The target is pyrimidine (deoxy)nucleoside triphosphate pyrophosphohydrolase from Halolamina.

Target sequence: MSRQFAVTQKAVLFGPERRLLLLENEAGVWELPGGQLHTGEQPVPGLQRAIRETTGLDASVDGPILNSAWEIDEGGAFAAVYRARSPTEQATLAGDHVRAVWLAPDEALERDLNSTQKRAIELAGDS

Starting nanobody, numbered sequentially: QVQLQESGGGLVQAGGSLRLSCTTSGFNFGDGFLSWFRQAPGEEREFVGAIIWKYNGTYYADSVKGRFTISRDNAKNTFYLQMNSLKTEDTAVYYCAALGLRRRRYRRPESYFYWGQGTQVTVSS

This is the structural model for those sequences.
């Protein structure tokens, strides 16, 4: 029987000042906003829902940048990263995130992100 | 029953390299964080680096970034700390540690429930 993948979607989410959003969770890990895709959702609506649930922001999704997959103990994980825009930087955090910061791409790349997220920020900043 | 055991410590000249190993048993990697800490005599235990499955990433203290690399061999239930460009300040007992998927800060030693016995690394000038 083939193994299954959990699907996570993330956004390089720019506000109106050309800064992108990073979130810190309760474990102290920094990450791009997003969340898991639910069954029955299409990718863009699912990403918009996840961003709204975790940050209160209404994002316009511009398109995919890259994806990656890796193994975990119980199957696989798949991540897709999109470029997106928010009309405001006024985030209201919910769930297990404890801090939000808006950073220029060069500043964001100094944070301890995984390599997939760093590459996505680089690609989004080149446009 | 979770067990962790370090190996690979020893004496090395400054500028040299060592690779430490942490062999695990009874630990479900998808559930947690695997980390290296170190402790010099008279000092507090300090974070060195972590591999975190959930976030597909490796993470390092600023003092070791660019010199140390964490990797894993799934087939051997082993994760590694490759230490390059060693300095006398790197002299310490190195511990591997495991933290379950709990909402605790991964860089703090108090967050970790499972520890190895430690392996000594001595860097001479």
């Amino acid at each position: 029987m083939s193994r299954q993948f959990a699907v996570t979607q993330k956004a390089v989410l720019f506000g109106p000042e050309r800064r992108l959003l990073l979130l810190e969770n309760e474990a102290g890990v920094w990450e791009l906003p997003g969340g898991q895709l639910h069954t029955g959702e299409q990718p863009v609506p699912g990403l918009q829902r996840a961003i709204r649930e975790t940050t209160g922001l209404d994002a316009s999704v511009d398109g995919p940048i890259l994806n990656s997959a890796w193994e975990i103990d119980e199957g696989g994980a798949f991540a897709a990263v999109y470029r997106a825009r928010s009309p405001t930087e006024q985030a209201t955090l919910a769930g297990d995130h404890v801090r939000a910061v808006w950073l220029a791409p060069d500043e964001a790349l100094e944070r301890d992100l995984n390599s997939t997220q760093k590459r996505a920020i680089e690609l989004a900043g080149d446009s | 029953q979770v067990q962790l055991q370090e190996s690979g410590g020893g004496l090395v000249q400054a500028g040299g390299s060592l690779r430490l190993s942490c062999t695990t048993s009874g630990f479900n990697f998808g559930d947690g964080f695997l980390s290296w800490f170190r402790q010099a005599p008279g000092e507090e235990r300090e974070f060195v680096g972590a591999i975190i499955w959930k976030y597909n990433g490796t993470y390092y203290a600023d003092s070791v970034k660019g010199r140390f690399t964490i990797s894993r061999d799934n087939a051997k239930n082993t994760f590694y700390l490759q230490m390059n460009s060693l300095k006398t300040e790197d002299t310490a007992v190195y511990y591997c540690a495991a933290l379950g998927l709990r909402r605790r800060r991964y860089r703090r030693p108090e967050s970790y429930f499972y520890w190895g016995q430690g392996t000594q690394v001595t860097v001479s000038s």

All structures and outcomes here come from computation rather than experiment.

## Candidate 1: F29L, N56F and R103H

In the starting design, our first reference, the binder's F29 (CDR1) makes a backbone hydrogen bond to target D73, N56 (CDR2) rests against target W70, and R103 (CDR3) forms a salt bridge with target E26. Predicted binding strength for the F29L/N56F/R103H variant is far lower than for the reference.

No reliable bound pose emerges, so the contacts can't tell us which substitution is responsible. All three are dropped.

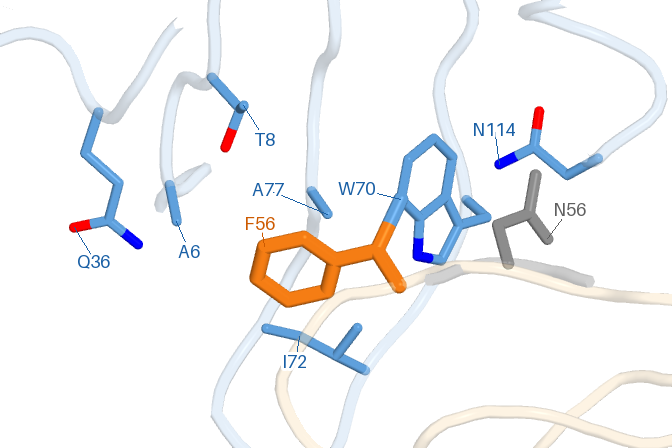
N56F near target W70, I72 and N114, with the old side chain in gray, the new one in orange and target residues in blue. Each close-up shows one of several predicted models, with close polar atoms joined by dashes; a bond that most other predictions lack is treated as absent in the text.

## Candidate 2: N28T, Y55F and T58L

N28T changes a CDR1 residue that touches target D73. In CDR2, Y55F alters a tyrosine that meets target V29 and hydrogen-bonds to N25 and N114, while T58L replaces a residue with no lasting target contact. Here's the takeaway for this trio: predicted binding deteriorates sharply.

The variant can't be placed on the target with confidence and is set aside. Losing the tyrosine hydroxyl may cost a hydrogen bond, but Y55F isn't tested alone.

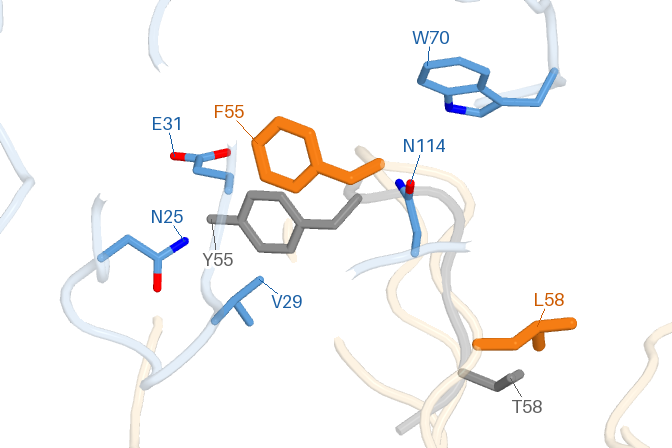
Y55F and T58L, with target N25, V29 and N114.

## Candidate 3: Y106N

Y106 in CDR3 lies against target G28 and V29, and its backbone hydrogen-bonds to that of A27. Against the reference, the Y106N variant loses heavily on predicted affinity.

Its binding position is uncertain. Asparagine could make the same backbone bond, so the likelier problem is the loss of the broad ring covering this patch. Y106 stays.

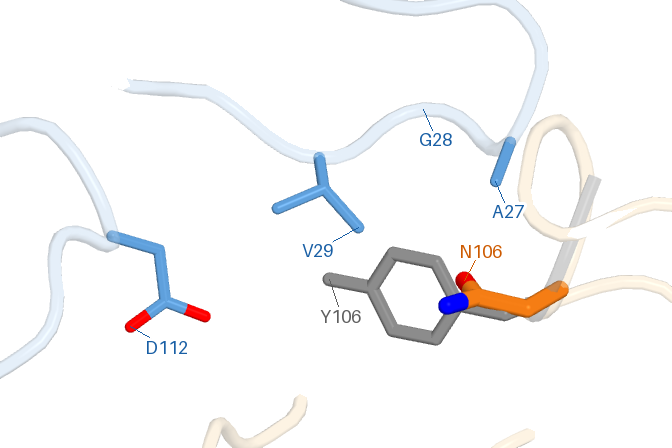
Y106N laid onto the reference's pose, beside target A27, G28 and V29.

## Candidate 4: W53P

In CDR2, W53 makes a backbone hydrogen bond to target W70 and leans on I72. The predicted outcome of W53P for engagement of the target is an improvement.

Proline keeps the hydrogen bond and gives up the I72 contact. Because its ring restricts backbone motion, it may hold the loop in a shape suited to that bond. This variant becomes the reference.

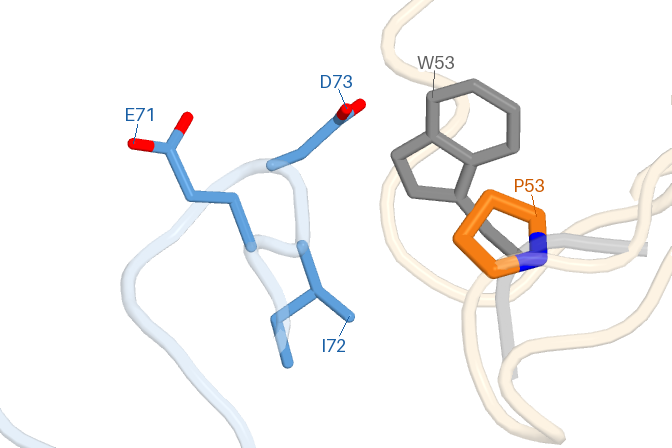
W53P beside target E71, I72 and D73.

## Candidate 5: G30K, Y106E and R107K

G30 in CDR1 grazes target I72 and D73. In CDR3, Y106 covers the target's A27 to V29 stretch, and R107 forms a salt bridge with target D112. Modelled binding strength for the G30K/Y106E/R107K variant falls far below that of the reference.

There is no trustworthy pose, and none of the three is kept. Removing the Y106 ring is a plausible cause given Y106N, though either lysine could contribute.

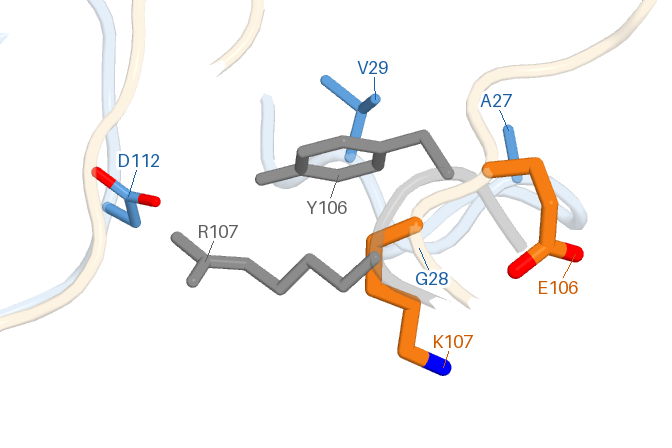
Y106E and R107K overlaid on the reference's pose, with target A27, G28, V29 and D112.

## Candidate 6: G30P

This substitution puts a rigid proline in place of the flexible CDR1 glycine that skims target I72 and D73. Here's the takeaway for G30P: computed binding holds steady.

The proline settles against D73 without a clear benefit. The loop apparently doesn't need glycine's flexibility here, but the reference keeps G30.

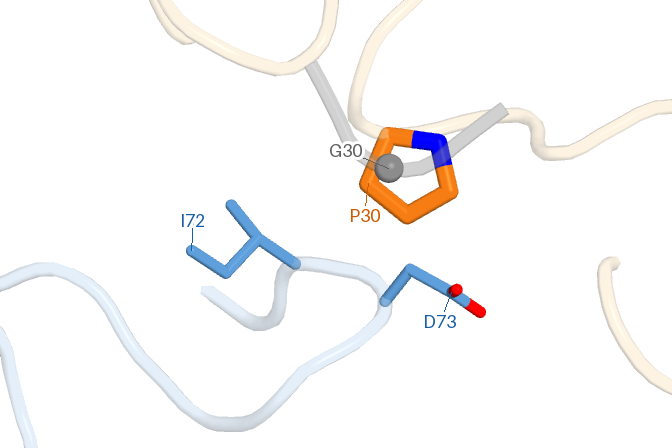
G30P next to target I72 and D73.

## Candidate 7: N56W

The small, polar N56 of CDR2 sits against target W70. Compared with the reference, the N56W variant loses on predicted affinity by a wide margin.

No dependable bound arrangement is found, and the substitution is dropped. Tryptophan may simply be too bulky for this spot, which would also fit the result for the candidate containing N56F.

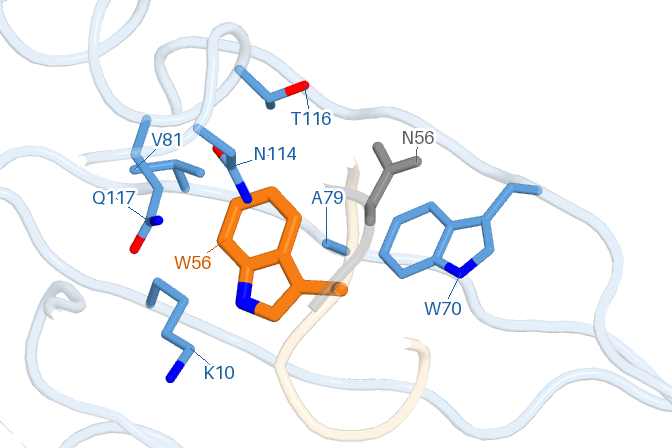
N56W among target W70, N114, T116 and Q117.

## Candidate 8: K54G

K54 in CDR2 makes only glancing contact with target W70. The expected outcome of K54G for engagement of the target is a large loss.

The variant has no well-defined pose, and so faint a contact doesn't explain the drop. Glycine might loosen the loop between the binder's P53 and Y55, both hydrogen-bonding partners of the target. K54 stays.

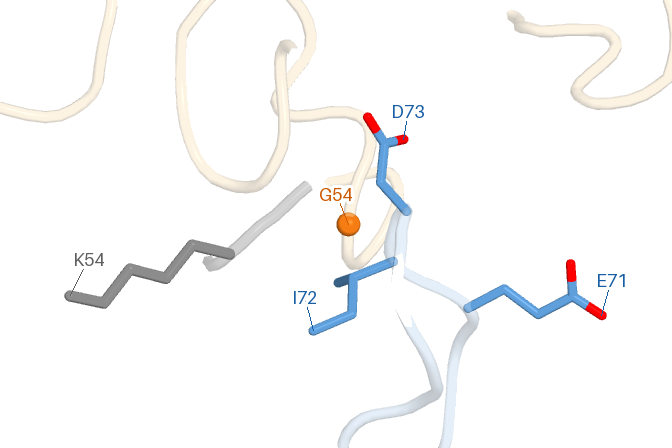
K54G placed on the reference's pose, near target E71, I72 and D73.

## Candidate 9: N28T, F33A and L99G

In CDR1, N28 now only brushes target D73, while F33 rests on target A27. The binder's L99, in CDR3, has no consistent target contact. Predicted binding strength for the N28T/F33A/L99G variant is higher than for the reference.

T28 still brushes D73, and neither A33 nor G99 steadily touches the target. Elsewhere, binder Y59 gains contact with target V29 and binder L101 with target A27, while binder R103 stops packing against target E26. Trimming two bulky side chains may let the loops resettle, though no single substitution can take the credit. All three enter the reference.

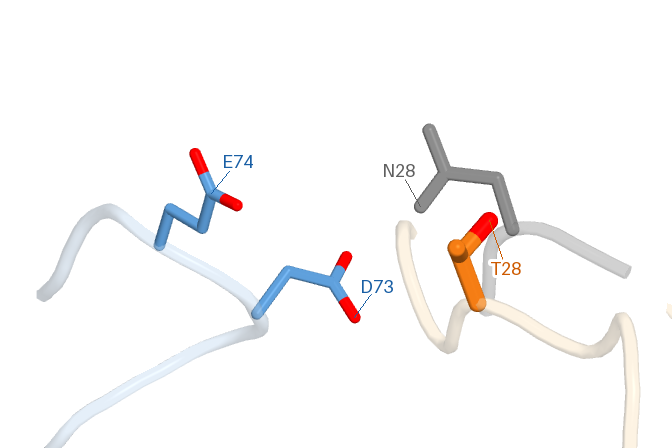
N28T beside target D73 and E74.

## Candidate 10: Y106F

Y106F removes just the hydroxyl from the CDR3 ring lying over target G28 and V29. Against the reference, this variant ties on predicted affinity.

Phenylalanine preserves both contacts and the backbone hydrogen bond to target A27. That suggests the ring does the work and the hydroxyl is dispensable. The reference retains tyrosine.

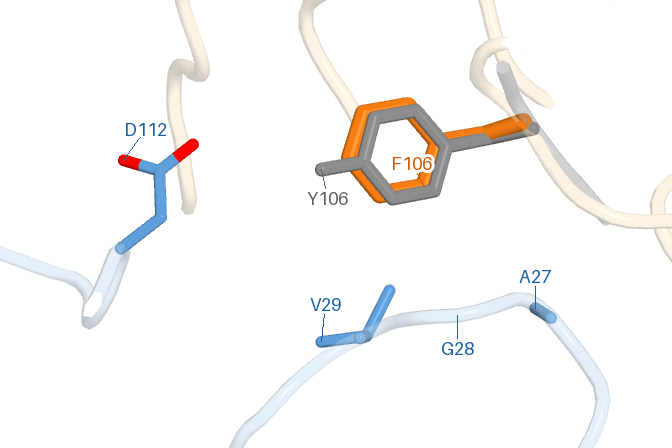
Y106F with target A27, G28, V29 and D112.

## Candidate 11: F29L

F29 in CDR1 holds target D73 through a backbone hydrogen bond. The computed outcome of F29L for engagement of the target is essentially no change.

Leucine makes the same bond, and the binder's framework residue R72 gains a salt bridge with D73. A backbone interaction probably cares little which of these hydrophobic side chains is attached. F29 stays, and candidate 1's loss looks unlikely to stem from F29L alone.

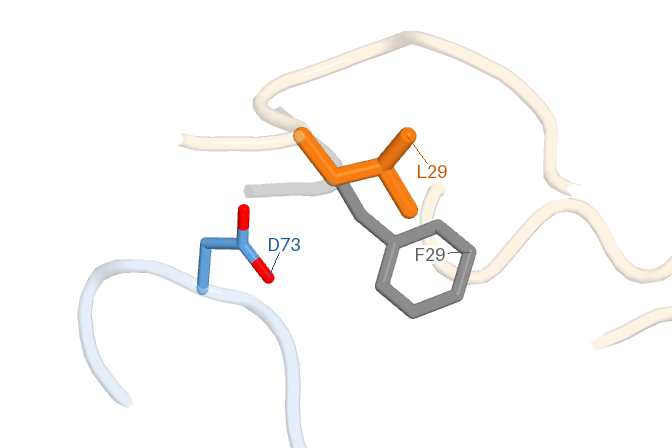
F29L near target D73.

## Candidate 12: R103S

In the current reference, R103 of CDR3 hardly reaches target E26. Predicted binding strength for the R103S variant seems level with the reference.

Serine forms a hydrogen bond to E26, perhaps making up for whatever the arginine offered. A positive charge appears unnecessary at this position, but with no gain the substitution isn't carried forward.

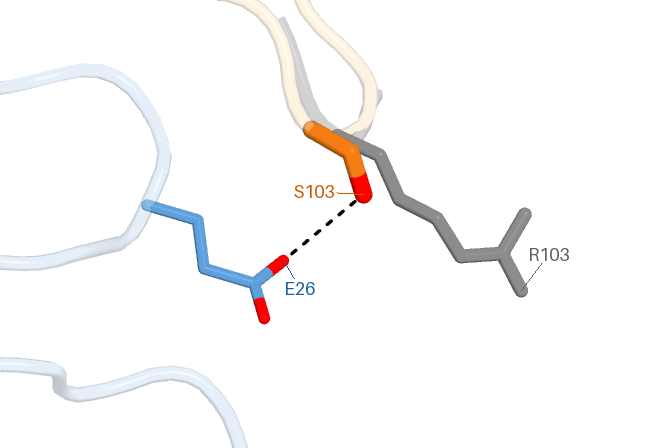
R103S next to target E26.

## Candidate 13: N56D

N56D gives the CDR2 residue against target W70 a negative charge while keeping nearly the same shape. Here's the takeaway for N56D: predicted binding improves.

Aspartate still rests on W70, and binder P53 picks up contact with target I72. Its compact size probably suits a site where large aromatics fare poorly, although the contacts don't show why the charge would help. D56 joins the reference.

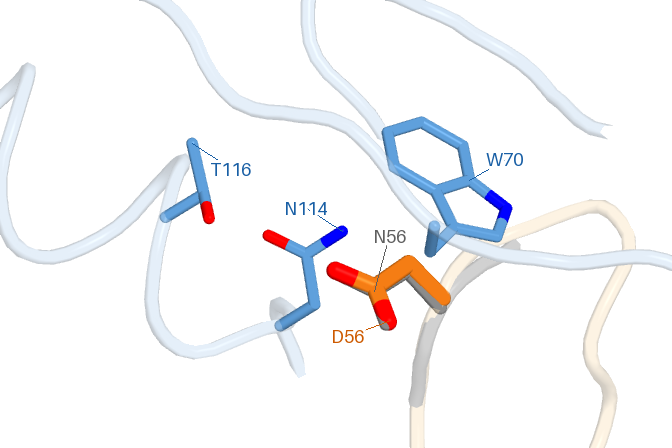
N56D with target W70, N114 and T116.

## Candidate 14: R105Y

R105 in CDR3 forms a salt bridge with target E24 and touches A27. Against the reference, the R105Y variant loses on predicted affinity.

Tyrosine lies against target G28 instead, giving up both earlier interactions. The new packing likely can't replace the charge pairing with E24, so R105 stays.

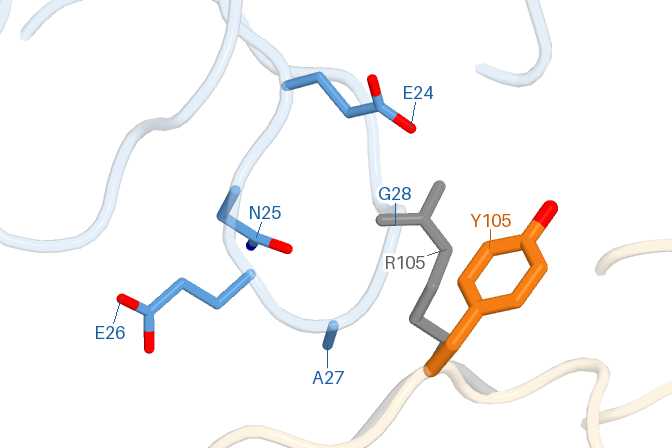
R105Y along the target stretch from E24 to G28.

## Candidate 15: Y106I

Y106I trades the flat CDR3 ring over target G28 and V29 for a branched hydrophobic side chain. Its modelled outcome for engagement of the target is a large loss.

Isoleucine keeps the backbone bond to target A27 and the V29 contact, but misses G28. Binder P53 also parts from target I72, and binder L101 from A27. Hydrophobicity alone seems insufficient: glycine has no side chain, and a flat ring may be better at covering its exposed backbone. Y106 is retained.

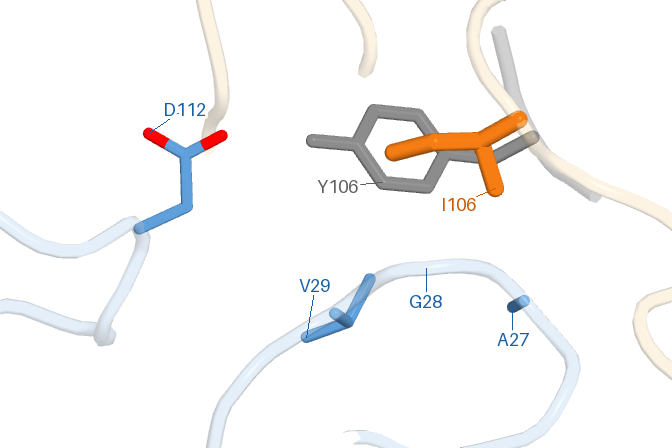
Y106I beside target A27, G28 and V29.

## What this target wants from a binder

The best design overall is candidate 13, which carries N28T, F33A, W53P, N56D and L99G and is predicted to bind far better than the start.

Its sequence: QVQLQESGGGLVQAGGSLRLSCTTSGFTFGDGALSWFRQAPGEEREFVGAIIPKYDGTYYADSVKGRFTISRDNAKNTFYLQMNSLKTEDTAVYYCAAGGLRRRRYRRPESYFYWGQGTQVTVSS

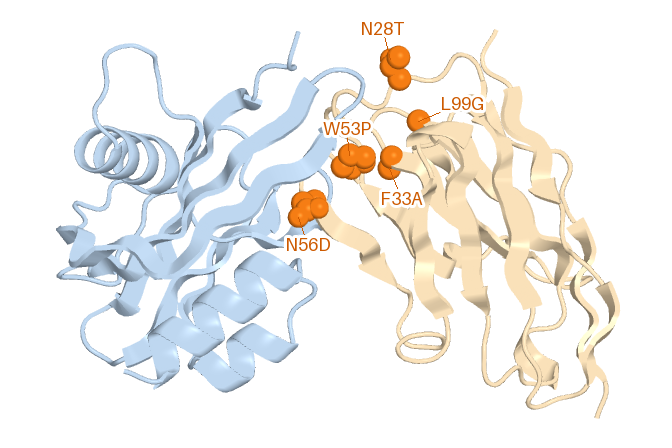
The whole final complex, with the target in pale blue, the binder in pale orange and side chains that differ from the start as orange spheres.

In CDR3, the predictions favor an aromatic ring at 106, tyrosine or phenylalanine, over target G28 and V29, and arginine at 105 to pair with target E24. Binder L101 adds contact with target A27, while R107 and framework K65 form salt bridges with target D112, though none of these three is tested alone.

In CDR2, they favor proline at 53 and a compact residue at 56, preferably aspartate, both engaging target W70. Binder Y55 reaches target N25, V29 and N114, and binder Y59 meets V29 and D112. CDR1 holds target D73 through backbone hydrogen bonds at 29 and 30, and tolerates F29L or G30P.

The changes the predictions warn against are a nonaromatic residue at binder position 106, a bulky aromatic at 56, trading the charge at 105 for tyrosine, and glycine at 54, even though that position scarcely touches the target.